A patch of small, polar and charged side chains offers a binder little greasy surface to bury, so grip has to come from close fit, hydrogen bonds and well-placed charges. That was the problem posed by this heavy-metal-associated domain-containing protein from Pseudomonadota. All structures and binding effects described here were computed, and only experiment could confirm them.

Target sequence: MTDGAENKVTLKVEGMTCGHCVGRVQKALDAAPGVISAKVDLDSGTAEISYGAETDIAKLAEIVTESGYPAQAA

Starting antibody Fv: VH: EVQLVQSGPELKKPGASVKVSCKASGYDSTLLDINWVRQAPGQGLEWMGWINGRTRKPTYADDFKGRFVFSLDTSVSTAYLQISSLKAEDTAVYYCERLDPDGNWGQGTLVTVSS VL: DIQVTQSPSSLSASVGDRVTITCITSTDILDFLNWYQQKPGKVPKLLISGASTLQPGVPSRFSGSGSGTDFTLTISSLQPEDVATYYCLQIYDDISTFGQGTKVEIK

Computed backbone of the complex, before any changes:
């Protein structure tokens, strides 16, 4: 039982300057356990993530950070 | 405006090494993520890999694991490609590229390997 | 690795013709595909980013379309200065992949 309707977070993602950067972060989140959907936005430097019980905000931030772009909850 | 300026052409013998430089200059000289692309004479573009400007971690396409090494010197805003144990088939133009909003490419460095 | 199959490998067309170049990827890459133009003797130039976003200074006769696995570059009315080799590049994966290139000539 994971979905209290909206497990959502917005991560602030540093260092995204081009479409390639966005693609790398987007793919890392799409492949991450527990991620239902993710939308990475270059202009705002954010990733909006819907997720289930298999993960949490800290793990999501770590996944994005390990892709090369430091991230933390906004 | 950022420009990527690469080192000049190289003529090498098989077995030698070469180090190609790619210097970012202009008002925004941060390296960020640098891609390396190869183009052998008369052939298409071949993506070699990239290096993360923040973590300095390189990633190589399979055909470029081994003799090819990417590195950075952020104090001089310069990325490097080193090729060891050069072979004739390494003869190509090597480009650096920064995929920022403008899609900046270096001018290319011709490396010729010939006995 | 995500495979990219570009077709045709070459084409010849008359000035004013509509030209279409396709790239097909082995997996869904959303819209993370760029198109590049390389004129003879020149460095490659980004034409279109994100499948469909035309870069500044690129003539409006160039357009890109597609998402997922099927992508198209269109030149609506071929001009003499469009003689070049065109490449797509998938930028979704950590390991990026160029298409094989399409050499465009005027007959």
């Amino acid at each position: 039982m994971t979905d209290g309707a909206e497990n959502k977070v917005t991560l602030k993602v540093e260092g995204m300057t081009c479409g390639h950067c966005v693609g790398r972060v987007q793919k890392a989140l799409d492949a991450a356990p527990g991620v239902i959907s993710a939308k990475v936005d270059l202009d705002s430097g954010t990733a909006e993530i819907s997720y289930g019980a298999e993960t949490d905000i800290a793990k999501l931030a770590e996944i994005v950070t390990e892709s090369g772009y430091p991230a933390q909850a906004a | 405006e950022v420009q990527l300026v690469q080192s000049g052409p190289e003529l090498k013998k098989p077995g030698a090494s070469v180090k190609v430089s790619c210097k970012a200059s202009g008002y925004d000289s941060t390296l960020l993520d640098i891609n390396w692309v190869r183009q052998a004479p008369g052939q298409g573009l071949e993506w070699m890999g990239w290096i993360n400007g923040r973590t300095r971690k390189p990633t190589y396409a399979d055909d470029f694991k081994g003799r090819f090494v990417f590195s950075l010197d952020t104090s001089v805003s310069t990325a490097y490609l080193q090729i060891s144990s050069l072979k004739a088939e390494d003869t190509a133009v090597y480009y650096c590229e920064r995929l920022d909003p403008d899609g900046n490419w270096g001018q290319g460095t011709l490396v010729t390997v010939s006995s | 690795d995500i495979q990219v199959t570009q077709s045709p490998s070459s084409l010849s067309a008359s000035v004013g013709d509509r030209v279409t170049i396709t790239c097909i990827t082995s997996t869904d890459i959303l819209d993370f595909l760029n198109w590049y133009q390389q004129k003879p003797g020149k460095v490659p130039k980004l034409l279109i980013s994100g499948a469909s976003t035309l870069q500044p200074g690129v003539p409006s006769r160039f357009s890109g379309s597609g998402s997922g696995t099927d992508f198209t570059l269109t030149i609506s009315s071929l001009q003499p200065e469009d003689v070049a080799t065109y490449y797509c590049l998938q930028i979704y994966d950590d390991i990026s992949t160029f298409g094989q290139g399409t050499k465009v000539e005027i007959k």

Binder residues carry the prefix H: or L: for the heavy or light chain, numbered sequentially along each chain, and unprefixed residues belong to the target. The site comprised a helix running from Gly19 to Asp30, the preceding loop with Thr17 and Cys18, and a stretch from Ser67 to Pro70. The starting Fv served as the first working design.

The first mutant combined H:P101K in CDR-H3 with L:S96D in CDR-L3. The proline had only grazed Thr17, and the serine His20. With these replacements, the predicted result was a large improvement in binding, and this became the working design. H:Lys101 made a backbone-to-backbone hydrogen bond with Thr17, packed against Leu42 and formed a salt bridge with Asp43. L:Asp96 hydrogen-bonded to His20 and paired with Arg24. Both new charges met opposite ones, and losing the proline freed a backbone NH, so either replacement could have driven the gain.

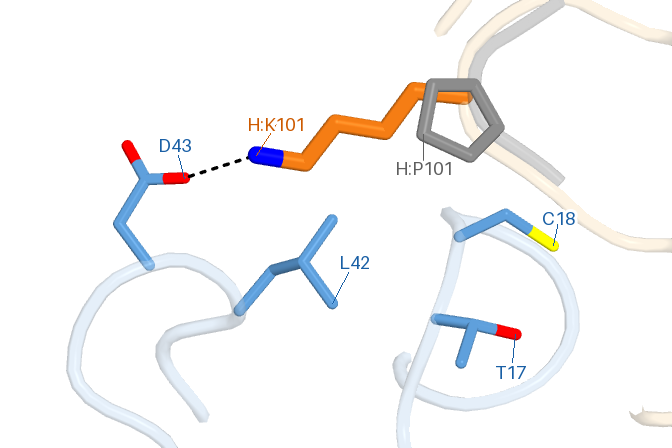
H:P101K beside Thr17, Cys18, Leu42 and Asp43, with the old side chain gray, the new one orange and target residues blue. Each close-up shows one of several predicted models, with close polar atoms joined by dashes; the discussion ignores those that don't recur across predictions.

Next came H:T55R in CDR-H2 and L:L30K in CDR-L1. The threonine had brushed Gly68, while the leucine had rested on Gln26. Once both were introduced, the modelled interaction weakened sharply. H:Arg55 packed on Gly68, L:Lys30 formed a salt bridge with Asp30, and L:Asp94 gained one with Arg24. These favorable-looking contacts did not explain the loss.

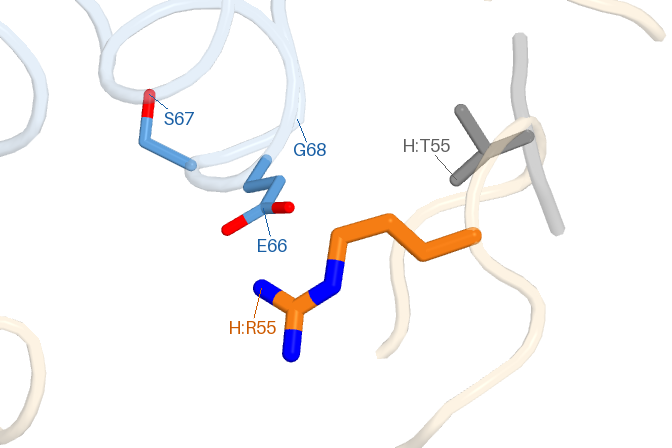
H:T55R near Glu66, Ser67 and Gly68.

H:D33Y in CDR-H1 was paired with L:D96H. H:Asp33 had hydrogen-bonded to Tyr69, and L:Asp96 had engaged His20 and Arg24. With both in the sequence, expected affinity was far lower, and no reliable bound structure emerged. Exchanging two carboxylates for rings probably crowded the site and deprived Arg24 of nearby negative charge.

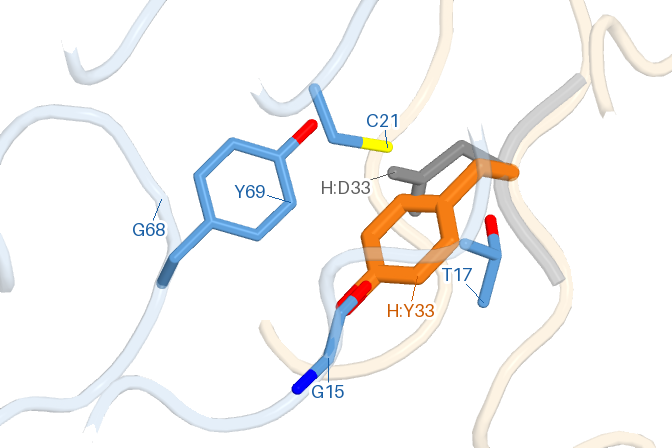
H:D33Y laid onto the earlier design's pose, among Gly15, Thr17, Cys21, Gly68 and Tyr69.

Another mutant carried H:D33N, H:N52G and L:Y92L. The original residues had hydrogen-bonded to Tyr69, the Gly68 backbone and Asp30, respectively, with the tyrosine also lying across Gln26 and Lys27. Against the working design, it was predicted to be far worse, and its placement on the target was uncertain. Altering or removing three hydrogen-bonding groups together was a plausible cause, though their shares could not be separated.

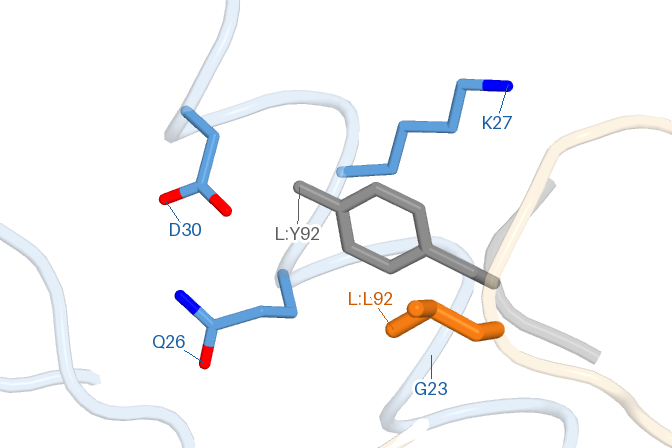
L:Y92L facing Gly23, Gln26, Lys27 and Asp30.

H:W50G and L:D93N replaced a tryptophan that lay against Arg24 and Tyr69 and an aspartate that packed and paired with Lys27. For this mutant, computed affinity declined steeply, leaving no trustworthy pose. Deleting the indole presumably took a broad supporting surface from Arg24, and the loss of charge beside Lys27 may have contributed.

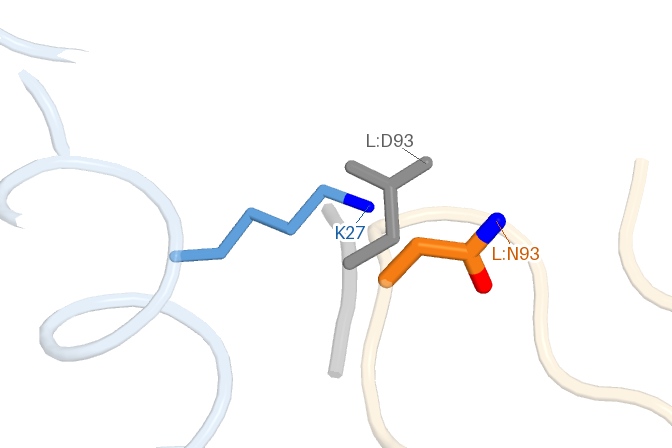
L:D93N next to Lys27.

L:D94Q changed a CDR-L3 aspartate that made only glancing contact with Arg24. The mutant was expected to bind more avidly than the working design, and took its place. L:Gln94 packed on Arg24 and hydrogen-bonded to the Ser67 backbone. The longer, neutral side chain apparently reached a partner that the aspartate could not, which was worth more than a loosely placed charge.

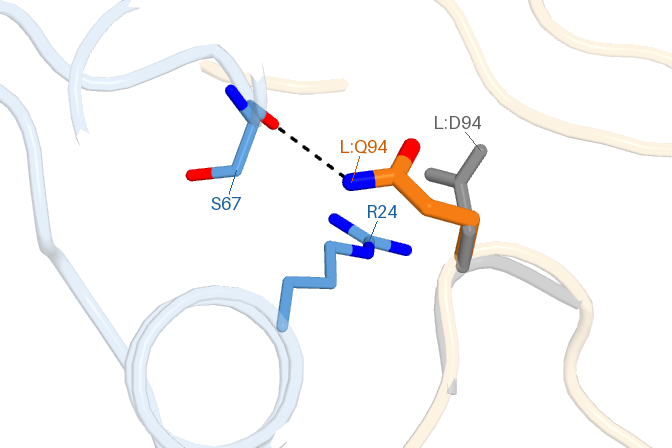
L:D94Q with Arg24 and Ser67.

L:Y92D was then combined with L:D93N. The tyrosine had covered Gln26 and Lys27 and bonded to Asp30, while the aspartate had formed a salt bridge with Lys27. The predicted result was a severe loss of binding, with no dependable model of the complex. Moving the acid one position along probably sacrificed the ring's packing and brought a negative charge toward Asp30.

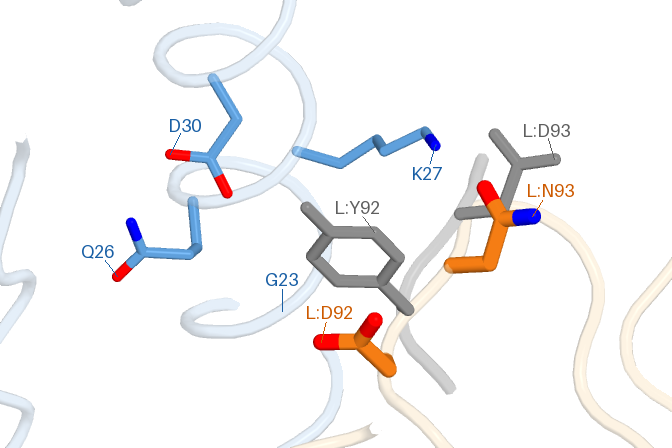
L:Y92D and L:D93N opposite Gly23, Gln26, Lys27 and Asp30.

H:T55R was tried alone, again replacing the threonine that skimmed Gly68. Once it was introduced, the modelled interaction weakened greatly. Yet the arginine packed on Gly68 and hydrogen-bonded to the backbones of Thr65 and Glu66, and L:Tyr92 gained contact with Gly23. The contacts left the penalty unexplained, but this replacement could have accounted for the earlier loss alongside L:L30K.

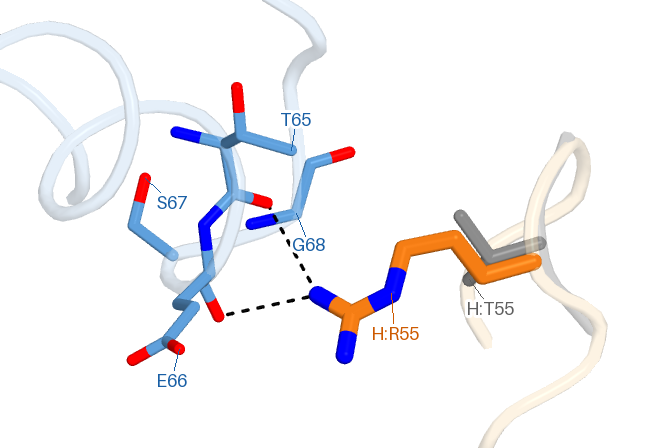
H:T55R alongside Thr65, Glu66, Ser67 and Gly68.

H:N35L, H:W50D and L:Y92E were made together. The asparagine had lightly touched His20 and Arg24, the tryptophan had packed on Arg24 and Tyr69, and the tyrosine had spanned Gln26, Lys27 and Asp30. Expected affinity was much lower, and the binder could not be placed with confidence. Acids near Arg24 and Lys27 seemed a poor exchange for two aromatic surfaces, although H:N35L may also have mattered.

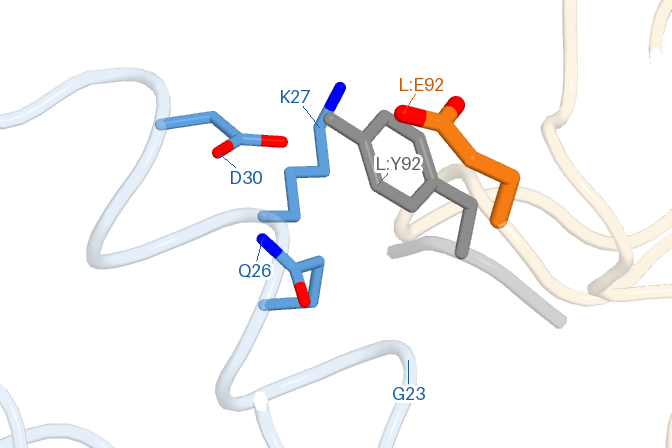
L:Y92E near Gly23, Gln26, Lys27 and Asp30.

L:L30K was tested by itself, replacing the leucine that rested on Gln26. In the prediction it was about equivalent to the working design, and it was not adopted. The lysine kept the Gln26 contact and added a salt bridge with Asp30. That ion pair may have only just repaid the cost of stripping water from both charges.

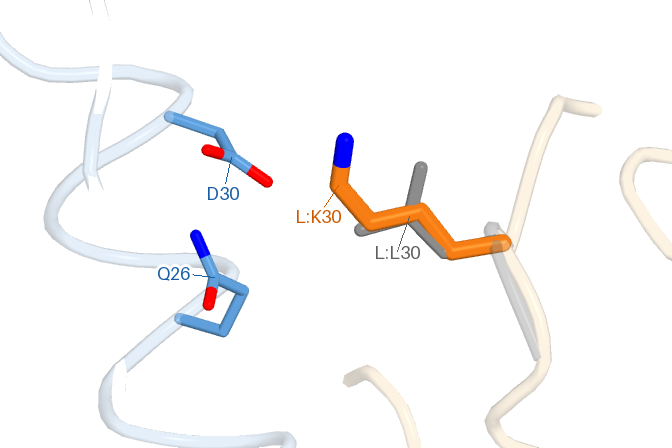
L:L30K with Gln26 and Asp30.

The next mutant brought together H:L32F, H:L99F and L:I91V. H:Leu32 had packed on Thr17, H:Leu99 had lain against Cys18 and His20 with a backbone hydrogen bond to Thr17, and L:Ile91 had covered Gly19 and His20. Computed affinity declined sharply. Both phenylalanines kept the packing partners, but the backbone bond from position 99 vanished, the valine no longer reached Gly19, and H:Lys101 lost its hold on Thr17, Leu42 and Asp43. New contacts elsewhere, including a salt bridge from H:Asp33 to Arg24, did not compensate. The added bulk may have pushed CDR-H3 off the Thr17 loop.

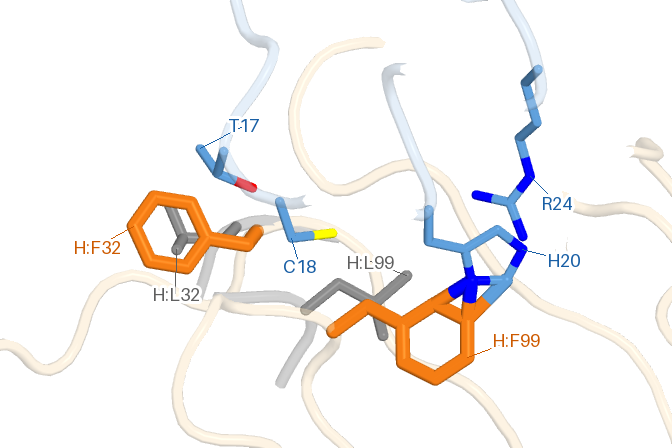
H:L99F and H:L32F around Thr17, Cys18, His20 and Arg24.

H:R54F and L:F32A replaced an arginine lying on Pro70 and a phenylalanine covering Val22, Gly23 and Gln26. This mutant was expected to bind far less avidly than the working design, and it yielded no convincing pose. Alanine probably left the helix surface uncovered, though the heavy-chain replacement could have shared the blame.

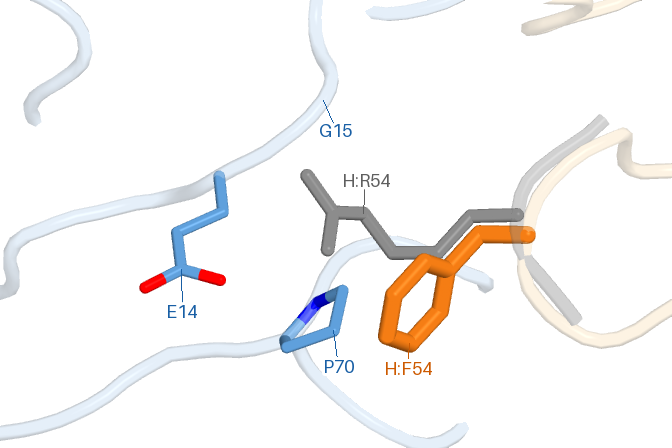
H:R54F laid onto the earlier design's pose, near Glu14, Gly15 and Pro70.

H:D102P altered a CDR-H3 residue with no stable contact to the target. The predicted result was a large loss of binding. The proline just reached Cys18 and H:Asp100 moved against Thr17, but H:Leu99 and H:Lys101 both lost their backbone bonds to Thr17, and the lysine left Leu42. Proline's constrained backbone probably reshaped the loop, spoiling the geometry of its neighbors.

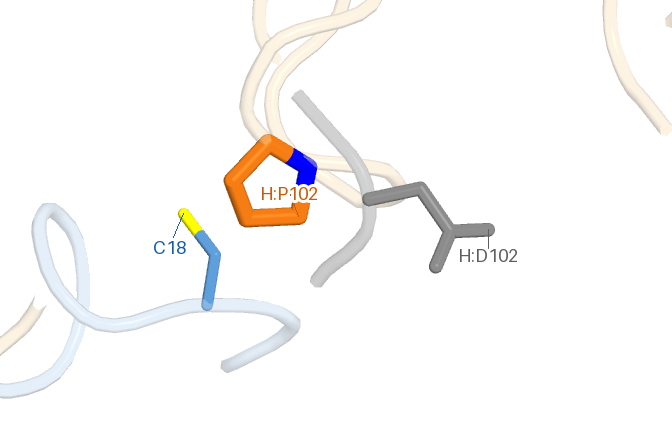
H:D102P near Cys18.

H:L32Y enlarged the CDR-H1 leucine that packed on Thr17. Once it was introduced, the modelled interaction persisted essentially unaltered, and the leucine was retained. The tyrosine still packed on Thr17, while H:Asp33 gained a salt bridge with Arg24 and H:Lys101 lost its backbone bond. The position seemed to have room for a ring without profiting from one.

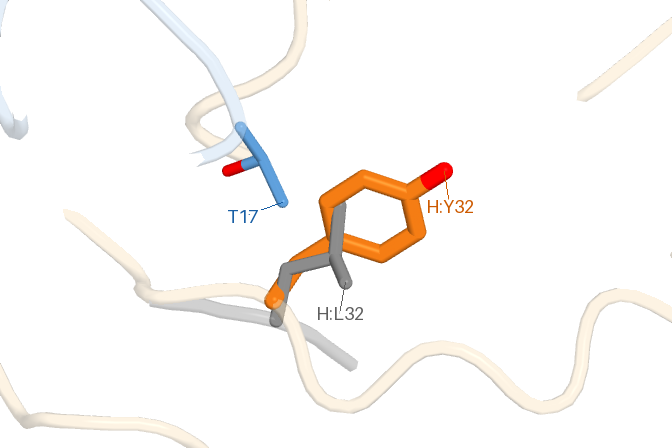
H:L32Y against Thr17.

H:R54T and L:I91H changed the arginine on Pro70 and the isoleucine over Gly19 and His20. With both in the sequence, expected affinity was lower. The histidine preserved the packing and added a hydrogen bond to the Gly19 backbone, whereas the threonine made no lasting contact. Either the uncovered Pro70 or the cost of burying a polar ring could have outweighed the new bond.

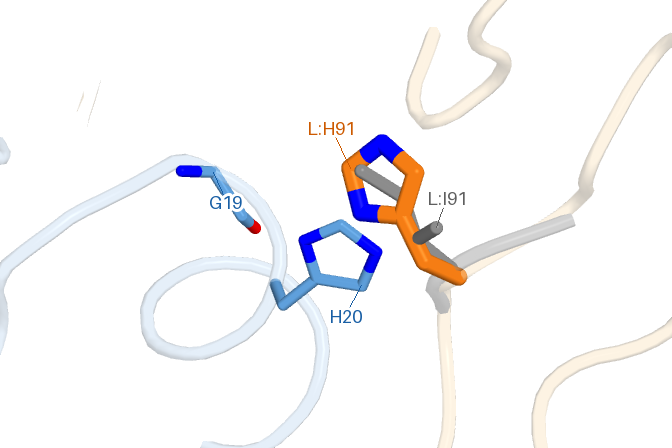
L:I91H over Gly19 and His20.

H:D28S, L:L30K and L:D93G were introduced together. H:Asp28 had made no persistent contact, L:Leu30 had packed on Gln26, and L:Asp93 had paired with Lys27. The mutant was predicted to bind better and became the working design. H:Ser28 stayed clear of the target, L:Lys30 paired with Asp30, and L:Gly93 made a backbone-to-backbone hydrogen bond with Gly23. H:Asp33 gained a salt bridge with Arg24, while L:Gln94 stopped packing on that arginine. Glycine may have let CDR-L3 settle closer to the helix, but the credit could not be assigned, even though L:L30K alone had been neutral. The salt bridge to Lys27 was evidently dispensable in this combination.

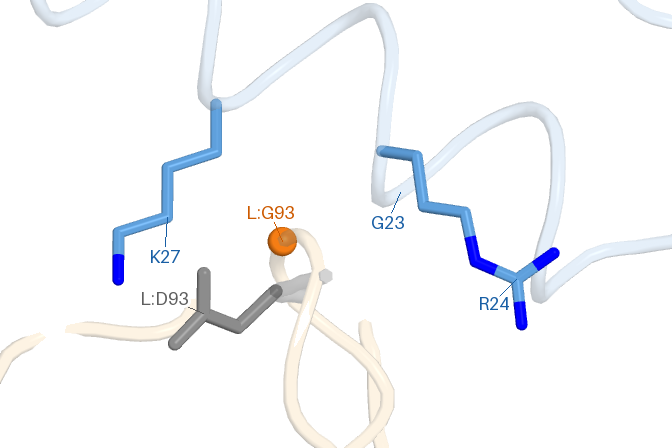
L:D93G beside Gly23, Arg24 and Lys27.

L:F32V shrank the CDR-L1 side chain that covered Val22, Gly23 and Gln26. For this mutant, computed affinity declined steeply. The valine barely reached Gly23, and the salt bridges from H:Asp33 to Arg24 and from L:Lys30 to Asp30 were lost, although L:Asp96 regained its bond to His20. Consistent with the earlier alanine mutant, a large ring seemed necessary to fill the space that Gly23 left on the helix.

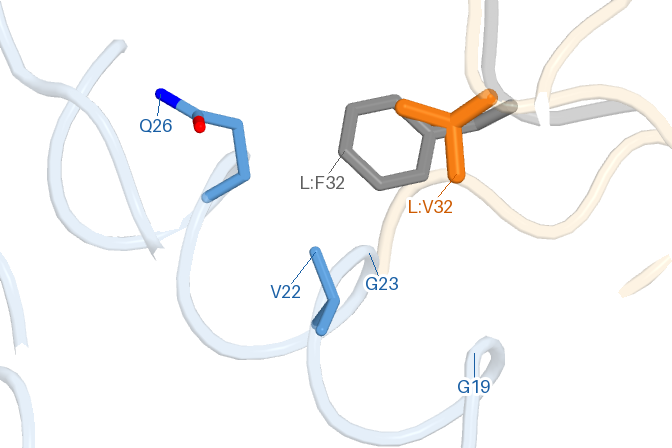
L:F32V facing Gly19, Val22, Gly23 and Gln26.

L:Y92R replaced the tyrosine that lay across Gln26 and Lys27 and bonded to Asp30. The mutant was expected to bind much less avidly than the working design, and no credible pose was found. Arginine might have paired with Asp30, but this replacement alone was enough to cause the loss. Together with the leucine, aspartate and glutamate mutants, it suggested that the site relied on a flat ring tipped with a hydrogen-bonding group.

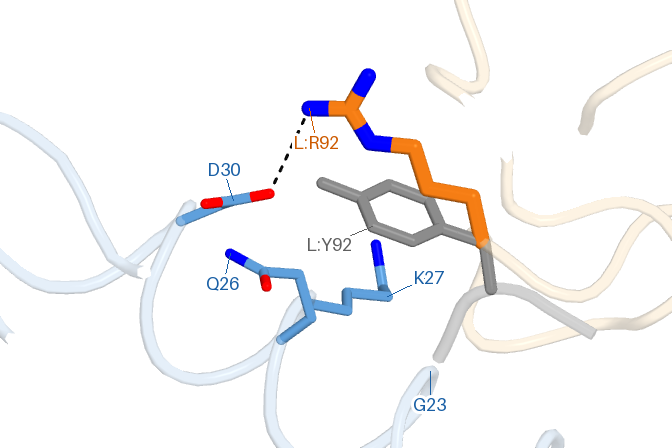
L:Y92R opposite Gly23, Gln26, Lys27 and Asp30.

The best design overall carried H:D28S, H:P101K, L:L30K, L:D93G, L:D94Q and L:S96D. It was predicted to bind far better than the starting Fv, with a confidently modelled interface. Some early contacts, including those of L:Asp96 and the pairing of H:Lys101 with Asp43, were no longer evident in it.

Final sequence: VH: EVQLVQSGPELKKPGASVKVSCKASGYSSTLLDINWVRQAPGQGLEWMGWINGRTRKPTYADDFKGRFVFSLDTSVSTAYLQISSLKAEDTAVYYCERLDKDGNWGQGTLVTVSS VL: DIQVTQSPSSLSASVGDRVTITCITSTDIKDFLNWYQQKPGKVPKLLISGASTLQPGVPSRFSGSGSGTDFTLTISSLQPEDVATYYCLQIYGQIDTFGQGTKVEIK

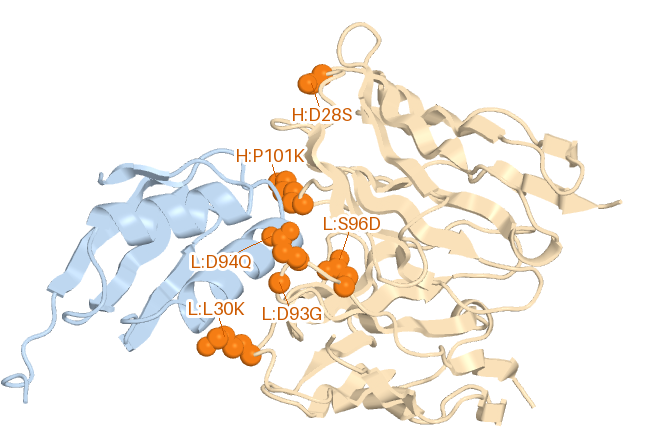
The whole final complex, with the target pale blue, the binder pale orange and side chains that differ from the start shown as orange spheres.

The predictions favored aromatic cover on the target helix, with L:Phe32 over Val22, Gly23 and Gln26, and L:Tyr92 across Gln26 and Lys27, its hydroxyl reaching Asp30. Around Arg24 and Tyr69 they favored keeping the broad ring of H:Trp50 and the acid of H:Asp33, though these were only replaced in combinations. The same caveat applied to the aliphatic H:Leu99 and L:Ile91 around His20, and to the long H:Arg54 on Pro70. H:Leu32 tolerated a tyrosine.

They also favored hydrogen bonds to the target backbone, from H:Leu99 and H:Lys101 to Thr17, L:Gly93 to Gly23, L:Gln94 to Ser67 and H:Asn52 to Gly68. An added salt bridge to Asp30 brought no predicted gain by itself. The choices to avoid were a small side chain in place of L:Phe32, loss of the L:Tyr92 ring, arginine in place of H:Thr55, and proline in the CDR-H3 segment facing Thr17.